# Shaping a minibinder for a helix-turn-helix transcriptional regulator

A tyrosine stands out at the binding site of this helix-turn-helix transcriptional regulator, offering both an aromatic ring to pack against and the means to form hydrogen bonds. Its partner here is a 75-residue minibinder. All structures and binding outcomes below are computed, and none comes from an experiment.

Target sequence: MQHRNLRAEMAREGITMVDLANFLNVRYATVNEKVNGKYRFYYDEALKIKNRFFPNQSLEYLFANDDSQSNTKESESHDYSAVR

Starting binder: GPPPGPPAPPTREDKRQLAELRREMARRSPRFLRKPAGFSEMAKGMPAEERREAIANLRELFELAVAFAEAERRQ

Modelled complex:
């Protein structure tokens, strides 16, 4: 289960995935896949959710997957370049 | 993932499960789903498989909310 802190705070505050989908103006399936960790939230999406629904919780806490580090398993600067 | 199927109307079972869940929420956690029209309206536009998953996810969230409330009372 990905984003377990986000799910916990959603349960505490009664915020559903439907609420998130409506707020972000995206399909339910998109939010469901992001909350379950199949796809990542963009930074601006995560910030909008935090500011709107969980203003007293840090972004790092809400969206932690493995730990609170910026990169979870490994510090990687993935550097695929479309060389131009 | 694969694209969703076309929107489909709620089945009788979908409506029954949602109605049951709303009664439980009103009884055990009244502030949960303060605006039920939002869920029902979005659910109407969902493909059938997506709606079943959404209902299941809503039930899971509600059960977690009840568990938090019970844990608070036990401390």
């Amino acid at each position: 289960m990905q984003h377990r802190n986000l799910r916990a705070e959603m349960a505490r505050e009664g915020i559903t995935m439907v609420d998130l989908a409506n707020f972000l103006n995206v399909r339910y399936a998109t939010v469901n896949e992001k909350v379950n960790g199949k796809y990542r939230f963009y930074y601006d999406e995560a910030l909008k959710i935090k500011n709107r629904f969980f203003p007293n919780q840090s972004l790092e806490y809400l969206f932690a997957n493995d730990d609170s580090q910026s990169n979870t398993k490994e510090s990687e600067s993935h550097d695929y370049s479309a060389v131009r | 993932g694969p694209p969703p199927g076309p929107p489909a109307p709620p089945t009788r079972e979908d409506k029954r499960q949602l109605a049951e869940l709303r009664r439980e929420m009103a009884r055990r956690s009244p502030r949960f789903l303060r605006k039920p029209a939002g869920f029902s309206e979005m659910a109407k536009g969902m493909p059938a498989e997506e709606r079943r998953e959404a209902i299941a996810n809503l039930r899971e969230l509600f059960e977690l909310a009840v568990a938090f409330a019970e844990a608070e009372r036990r401390q």

In the starting model, binder helices 2 and 3 meet at target Tyr28. Helix 2 also covers target Val18, while helix 3 runs on toward target Ala11. Each candidate applies one or more edits to the running best, which is initially the starting binder.

## The binder's N-terminus

How does Gly1Asn affect affinity for the target? It has no discernible effect on predicted affinity. Gly1 makes a backbone hydrogen bond to target Tyr39, whereas Asn1 only grazes that residue, suggesting that this bond at the tip of a loop contributes little. Gly1 stays.

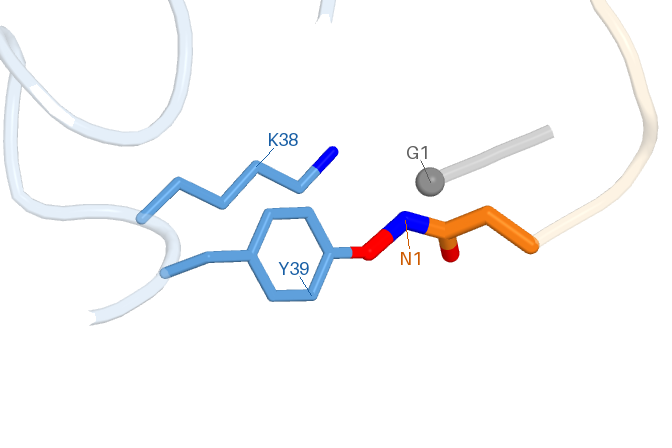
Gly1Asn near target Lys38 and Tyr39, with the old binder laid onto the new pose, the old residue gray, the new one orange and target residues blue. Throughout, dashed lines are the polar contacts of just the one model drawn; the text counts only contacts that most of the models share.

## Around target Tyr28 and Val18

What would you expect from Ala54Gly? Expect much weaker binding. Ala54, in helix 3, rests against target Tyr28, and the glycine variant cannot be placed reliably on the target. Glycine removes a methyl group and loosens a helix, either of which may matter in this design. Ala54 stays.

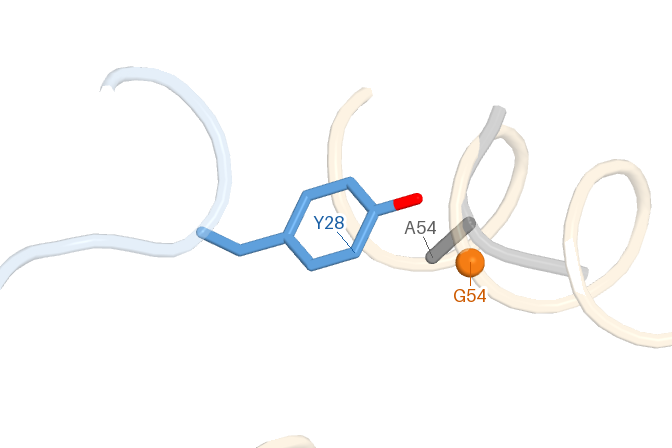
Ala54Gly beside target Tyr28, overlaid on the earlier pose.

Does Glu50Pro sacrifice binding strength? Yes, predicted strength falls sharply. Glu50 lies against target Tyr28 from early in helix 3, and no dependable binding arrangement emerges with proline. Proline may fail to reproduce that packing or may distort the backbone. The edit is dropped.

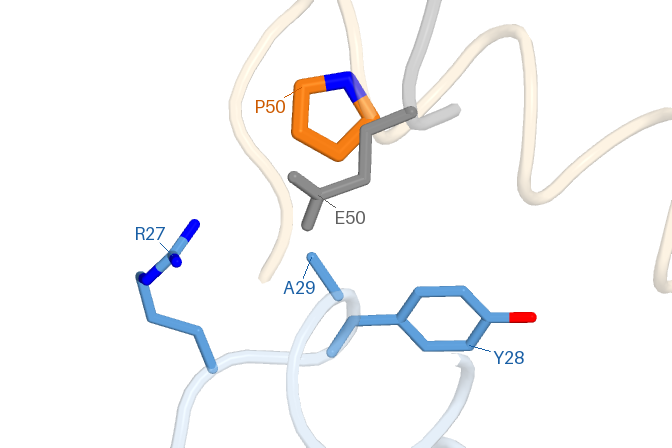
Glu50Pro near target Arg27, Tyr28 and Ala29, overlaid on the earlier pose.

Do Met42Lys, Glu53Gln and Phe68Ala together tend to improve or spoil binding? They tend to spoil it in the prediction. Met42, in helix 2, fits among target Val18, Ala21, Asn22 and Tyr28. Lysine keeps the Val18 contact and hydrogen-bonds to target Asn22 and the Val26 backbone, but gives up Ala21 and Tyr28.

In helix 3, Gln53 preserves glutamate's hydrogen bond to target Asn32. Ala68 loses phenylalanine's contacts with target Ala8, Ala11 and Arg12, and binder Leu64 also comes away from Ala11. Lost nonpolar packing plausibly outweighs the new hydrogen bonds, although no single edit can be blamed. None is kept.

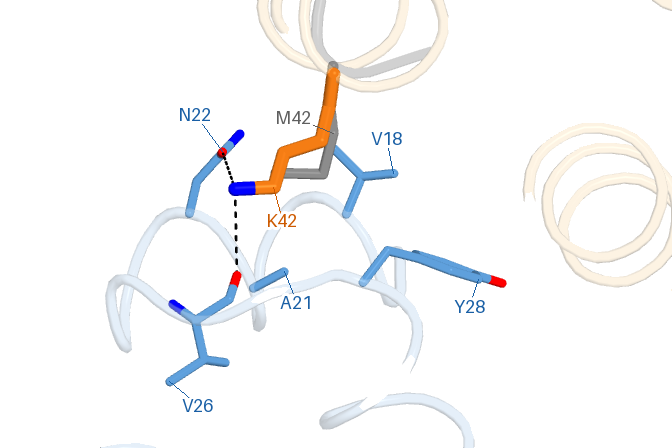
Met42Lys among target Val18, Ala21, Asn22, Val26 and Tyr28.

Does the Asn57Thr candidate bind less or more avidly than the running best? Far less avidly, the model predicts. Asn57, in helix 3, hydrogen-bonds to both target Tyr28 and Asn32, while the threonine variant finds no convincing placement. Threonine is polar too, but probably cannot bridge those partners as an amide does. Asn57 stays.

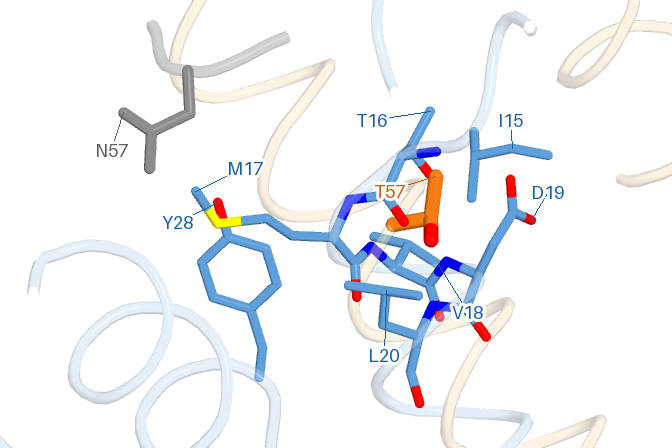
Asn57Thr near target Thr16, Met17, Val18 and Tyr28, overlaid on the earlier pose.

What is the effect of Glu50Trp on affinity? Predicted affinity decreases greatly. A bulky indole replaces the glutamate beside target Tyr28, and the binder's position becomes uncertain. Since proline also fares badly here, the position may need a flexible, helix-friendly side chain or its negative charge. Glu50 stays.

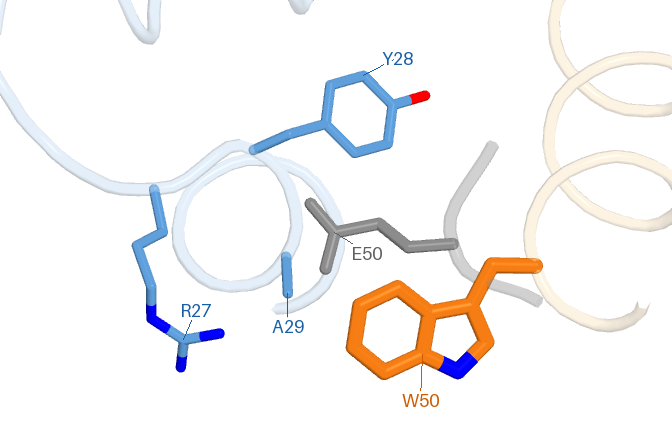
Glu50Trp near target Arg27, Tyr28 and Ala29, overlaid on the earlier pose.

What would you expect if Arg34Ile, Gly38Thr and Glu60Trp were applied together? Expect far weaker binding. In helix 2, Arg34 has no lasting target contact and Gly38 only skims target Val18 and Asn22. Glu60, in helix 3, brushes target Met1 and Arg7. The candidate has no trustworthy pose, and these faint contacts do not explain why. All three edits are discarded.

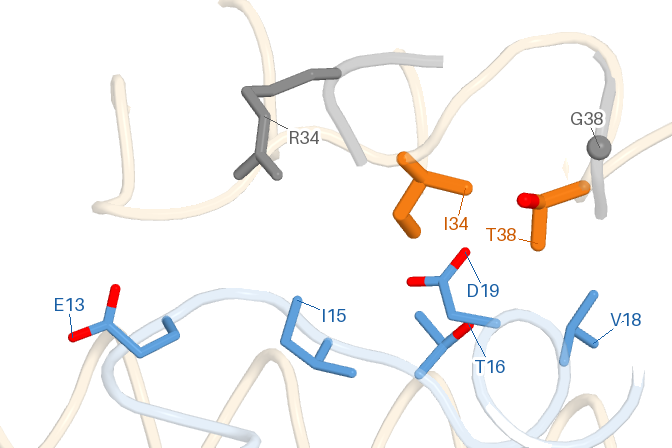
Gly38Thr and Arg34Ile near target Glu13, Thr16, Val18 and Asp19, overlaid on the earlier pose.

Does Ala54Ser sacrifice binding strength? Yes, much of the predicted strength is lost. Serine adds a hydroxyl where alanine meets target Tyr28, and the model no longer settles on a complex. Taken with the glycine result, this suggests that the starting interface benefits from alanine's small nonpolar surface or its preference for helices. Ala54 stays.

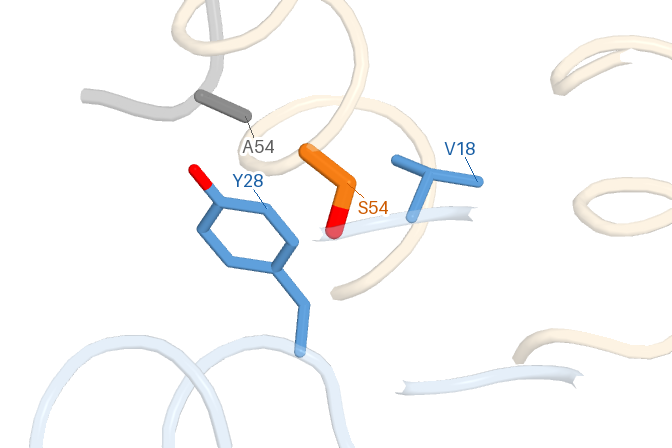
Ala54Ser near target Val18 and Tyr28, overlaid on the earlier pose.

Would Arg31Trp, Asn57Leu and Leu58Trp together improve or spoil binding? They are predicted to spoil it severely. Beforehand, loop residue Arg31 lightly touches target Arg12, and Leu58 in helix 3 just reaches target Thr16. Afterward, no reliable pose remains. A leucine side chain cannot make Asn57's hydrogen bonds to target Tyr28 and Asn32, a likely cost, though the two large tryptophans may also contribute. None is kept.

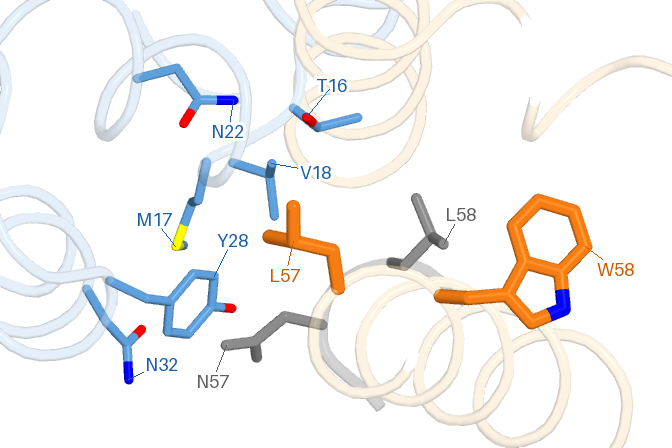
Asn57Leu and Leu58Trp near target Thr16, Tyr28 and Asn32, overlaid on the earlier pose.

## Target Ala11 and the adjoining loop

Does the Leu64Phe candidate bind less or more avidly than the running best? Less avidly, by prediction. Phenylalanine sits against target Ala11 as leucine does, but its helix 3 neighbor Ala65 loses contact with that residue. The larger ring may hold the helix away from the surface. Leu64 stays.

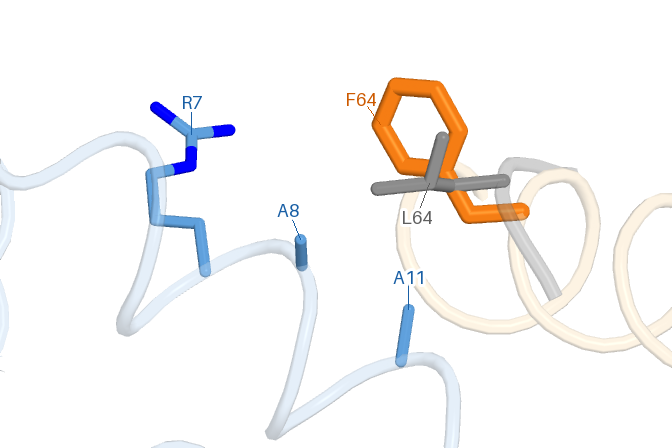
Leu64Phe beside target Arg7, Ala8 and Ala11.

How do Glu53Lys, Leu64Val and Ala65Trp together affect affinity? Computed affinity drops steeply. In the running best, Glu53 hydrogen-bonds to target Asn32, while Leu64 and Ala65 both touch target Ala11. The candidate cannot be positioned with confidence. Charge reversal, valine's poor fit to helices and crowding by tryptophan are all possible causes, and the set is discarded.

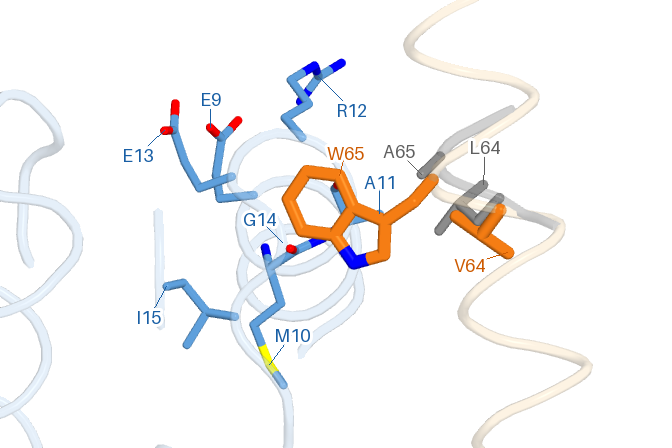
Ala65Trp and Leu64Val near target Met10, Ala11 and Arg12, overlaid on the earlier pose.

What would you expect from combining Leu33Glu, Leu61Met and Leu64Phe? Expect weaker binding. Position 33, in helix 2, makes no stable target contact with either side chain. In helix 3, Met61 keeps leucine's contacts with target Met10, Ala11 and Thr16 and adds Ile15. However, Phe64 now scarcely reaches target Ala11, and binder Pro4 leaves target Arg27. Leu64Phe is a plausible cause, given its result alone. None is kept.

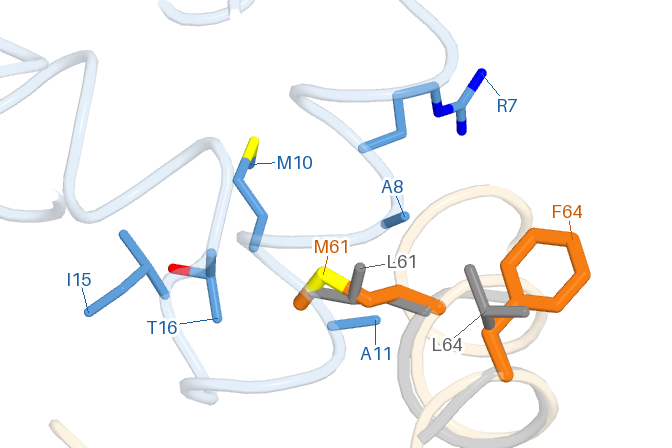
Leu61Met and Leu64Phe near target Met10, Ala11, Ile15 and Thr16.

Does Leu61Trp sacrifice binding strength? No, predicted strength improves, and this candidate becomes the running best. Leucine offers only nonpolar contact with target Met10, Ala11 and Thr16. Tryptophan spreads across target Ala11, Gly14, Ile15 and Thr16 and hydrogen-bonds to the backbone of Met10 and Ile15.

The indole probably suits this junction of helix and loop because it combines a broad face with an NH that can bond to exposed carbonyls. Elsewhere, binder Asn57 gains contact with target Met17, while binder Pro4 loses target Arg27.

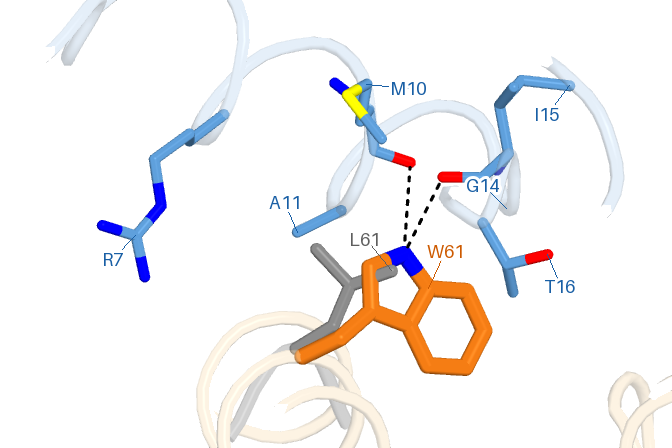
Leu61Trp among target Met10, Ala11, Gly14, Ile15 and Thr16.

Does Leu64Ala tend to improve or spoil binding? It seems to do neither in the prediction. Leucine's packing against target Ala11 shrinks to a light touch, and binder Asn57 loses target Met17. With Trp61 present, neither contact appears essential. The running best keeps Leu64.

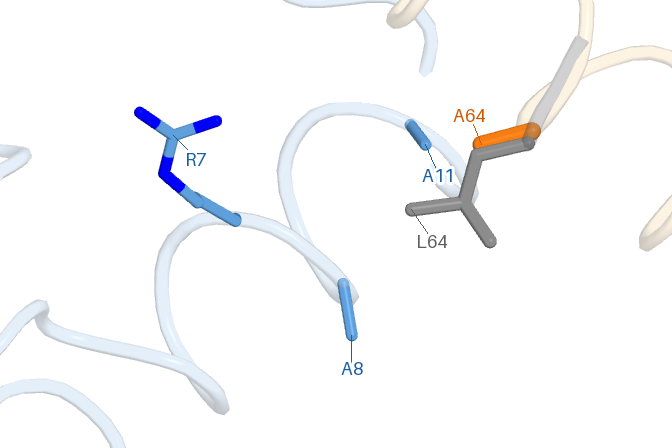
Leu64Ala beside target Arg7, Ala8 and Ala11.

## Across the binder's helices and loops

Does the Gly38Glu candidate bind less or more avidly than the running best? More avidly, the model predicts, so Glu38 is carried forward with Trp61. Gly38, in helix 2, only grazes target Val18. Glutamate lies near target Asp19, a pairing of like charges that does not explain the gain. Binder Glu50 does acquire a hydrogen bond to the backbone of target Ala29, and replacing glycine may steady helix 2, so the benefit could be indirect.

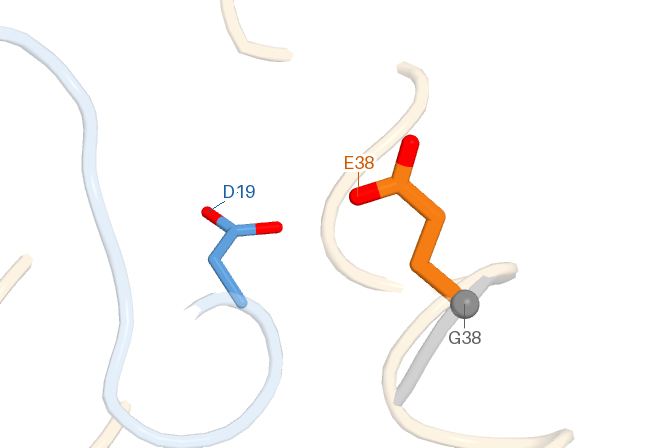
Gly38Glu near target Asp19.

What effect do Pro10Phe, Ala54Gly and Leu64Ala together have on affinity? Predicted affinity increases, and all three edits enter the running best. Loop position 10 has no persistent target contact before or after. Gly54 and Ala64 retain only glancing contact with target Tyr28 and Ala11, respectively, while binder Phe39 now reaches Tyr28.

That new aromatic contact may compensate for the missing methyl at position 54, but no edit can take the credit alone. Ala54Gly by itself is very damaging in the starting design, so its effect appears to depend on the surrounding sequence.

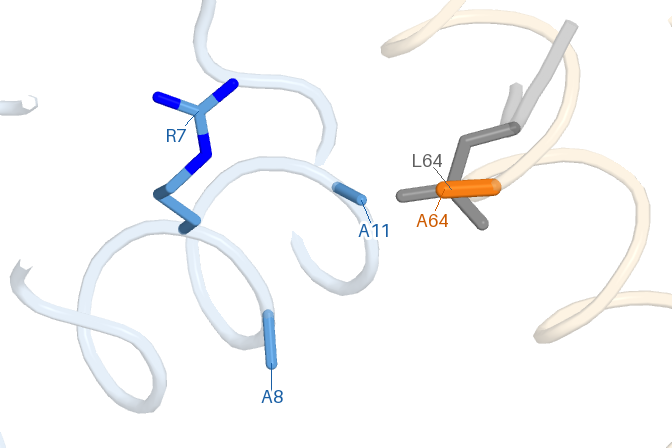
Leu64Ala with target Arg7, Ala8 and Ala11.

What would you expect from Arg28Thr? Expect roughly unchanged binding. Neither side chain at this position in binder helix 1 holds a contact with the target. Binder Phe32 loses its packing against target Gly14, with little apparent consequence. Arg28 stays.

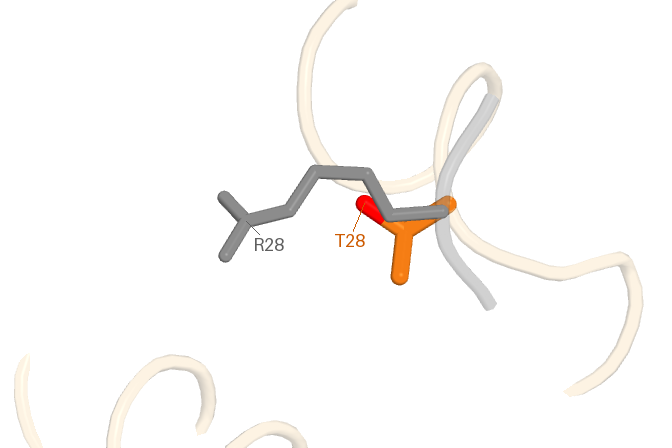
Arg28Thr in the binder, with no target residue close enough to be drawn.

Does Phe32Tyr sacrifice binding strength? No, predicted strength is about the same. Either ring at this loop position lies against target Gly14, whose lack of a side chain lets a flat group approach. The added hydroxyl seems to offer nothing further, and Phe32 stays.

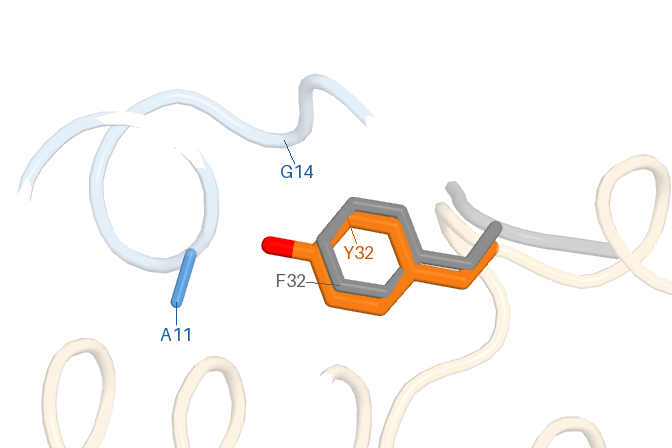
Phe32Tyr near target Ala11 and Gly14.

## The whole interface

The best design carries Pro10Phe, Gly38Glu, Ala54Gly, Leu61Trp and Leu64Ala. It is predicted to bind far better than the starting binder, and its interface is modelled with confidence.

Final binder: GPPPGPPAPFTREDKRQLAELRREMARRSPRFLRKPAEFSEMAKGMPAEERREGIANLREWFEAAVAFAEAERRQ

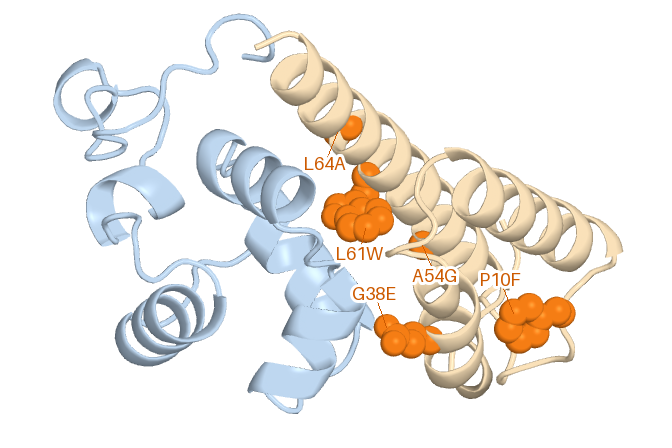
The final complex, with the target pale blue, the binder pale orange and side chains that differ from the start as orange spheres.

At the target's Met10 to Thr16 stretch, the predictions favor tryptophan at binder position 61, a broad ring that can also bond to backbone. Beside it, small Ala65 meets target Ala11, Phe68 covers target Ala8, Ala11 and Arg12, and either phenylalanine or tyrosine at position 32 covers target Gly14. Position 64 accepts leucine or alanine when Trp61 is present.

Around target Val18 and Tyr28, they favor nonpolar packing from binder Phe39, Met42 and Met46, edged with polar partners. Binder Asn57 bonds to target Tyr28 and Asn32, Glu53 to target Asn32, and Glu50 to the backbone of target Ala29. Glutamate is preferred to glycine at position 38. The final model also has salt bridges from binder Lys35 to target Asp19 and from binder Glu60 to target Arg7, though neither is tested on its own.

The predictions argue against proline or tryptophan at binder position 50, losing the amide at 57, and phenylalanine at 64. Position 54 calls for care: serine and glycine each fare badly as lone edits to the starting design, and glycine is favored only as part of a combination in which binder Phe39 also meets target Tyr28.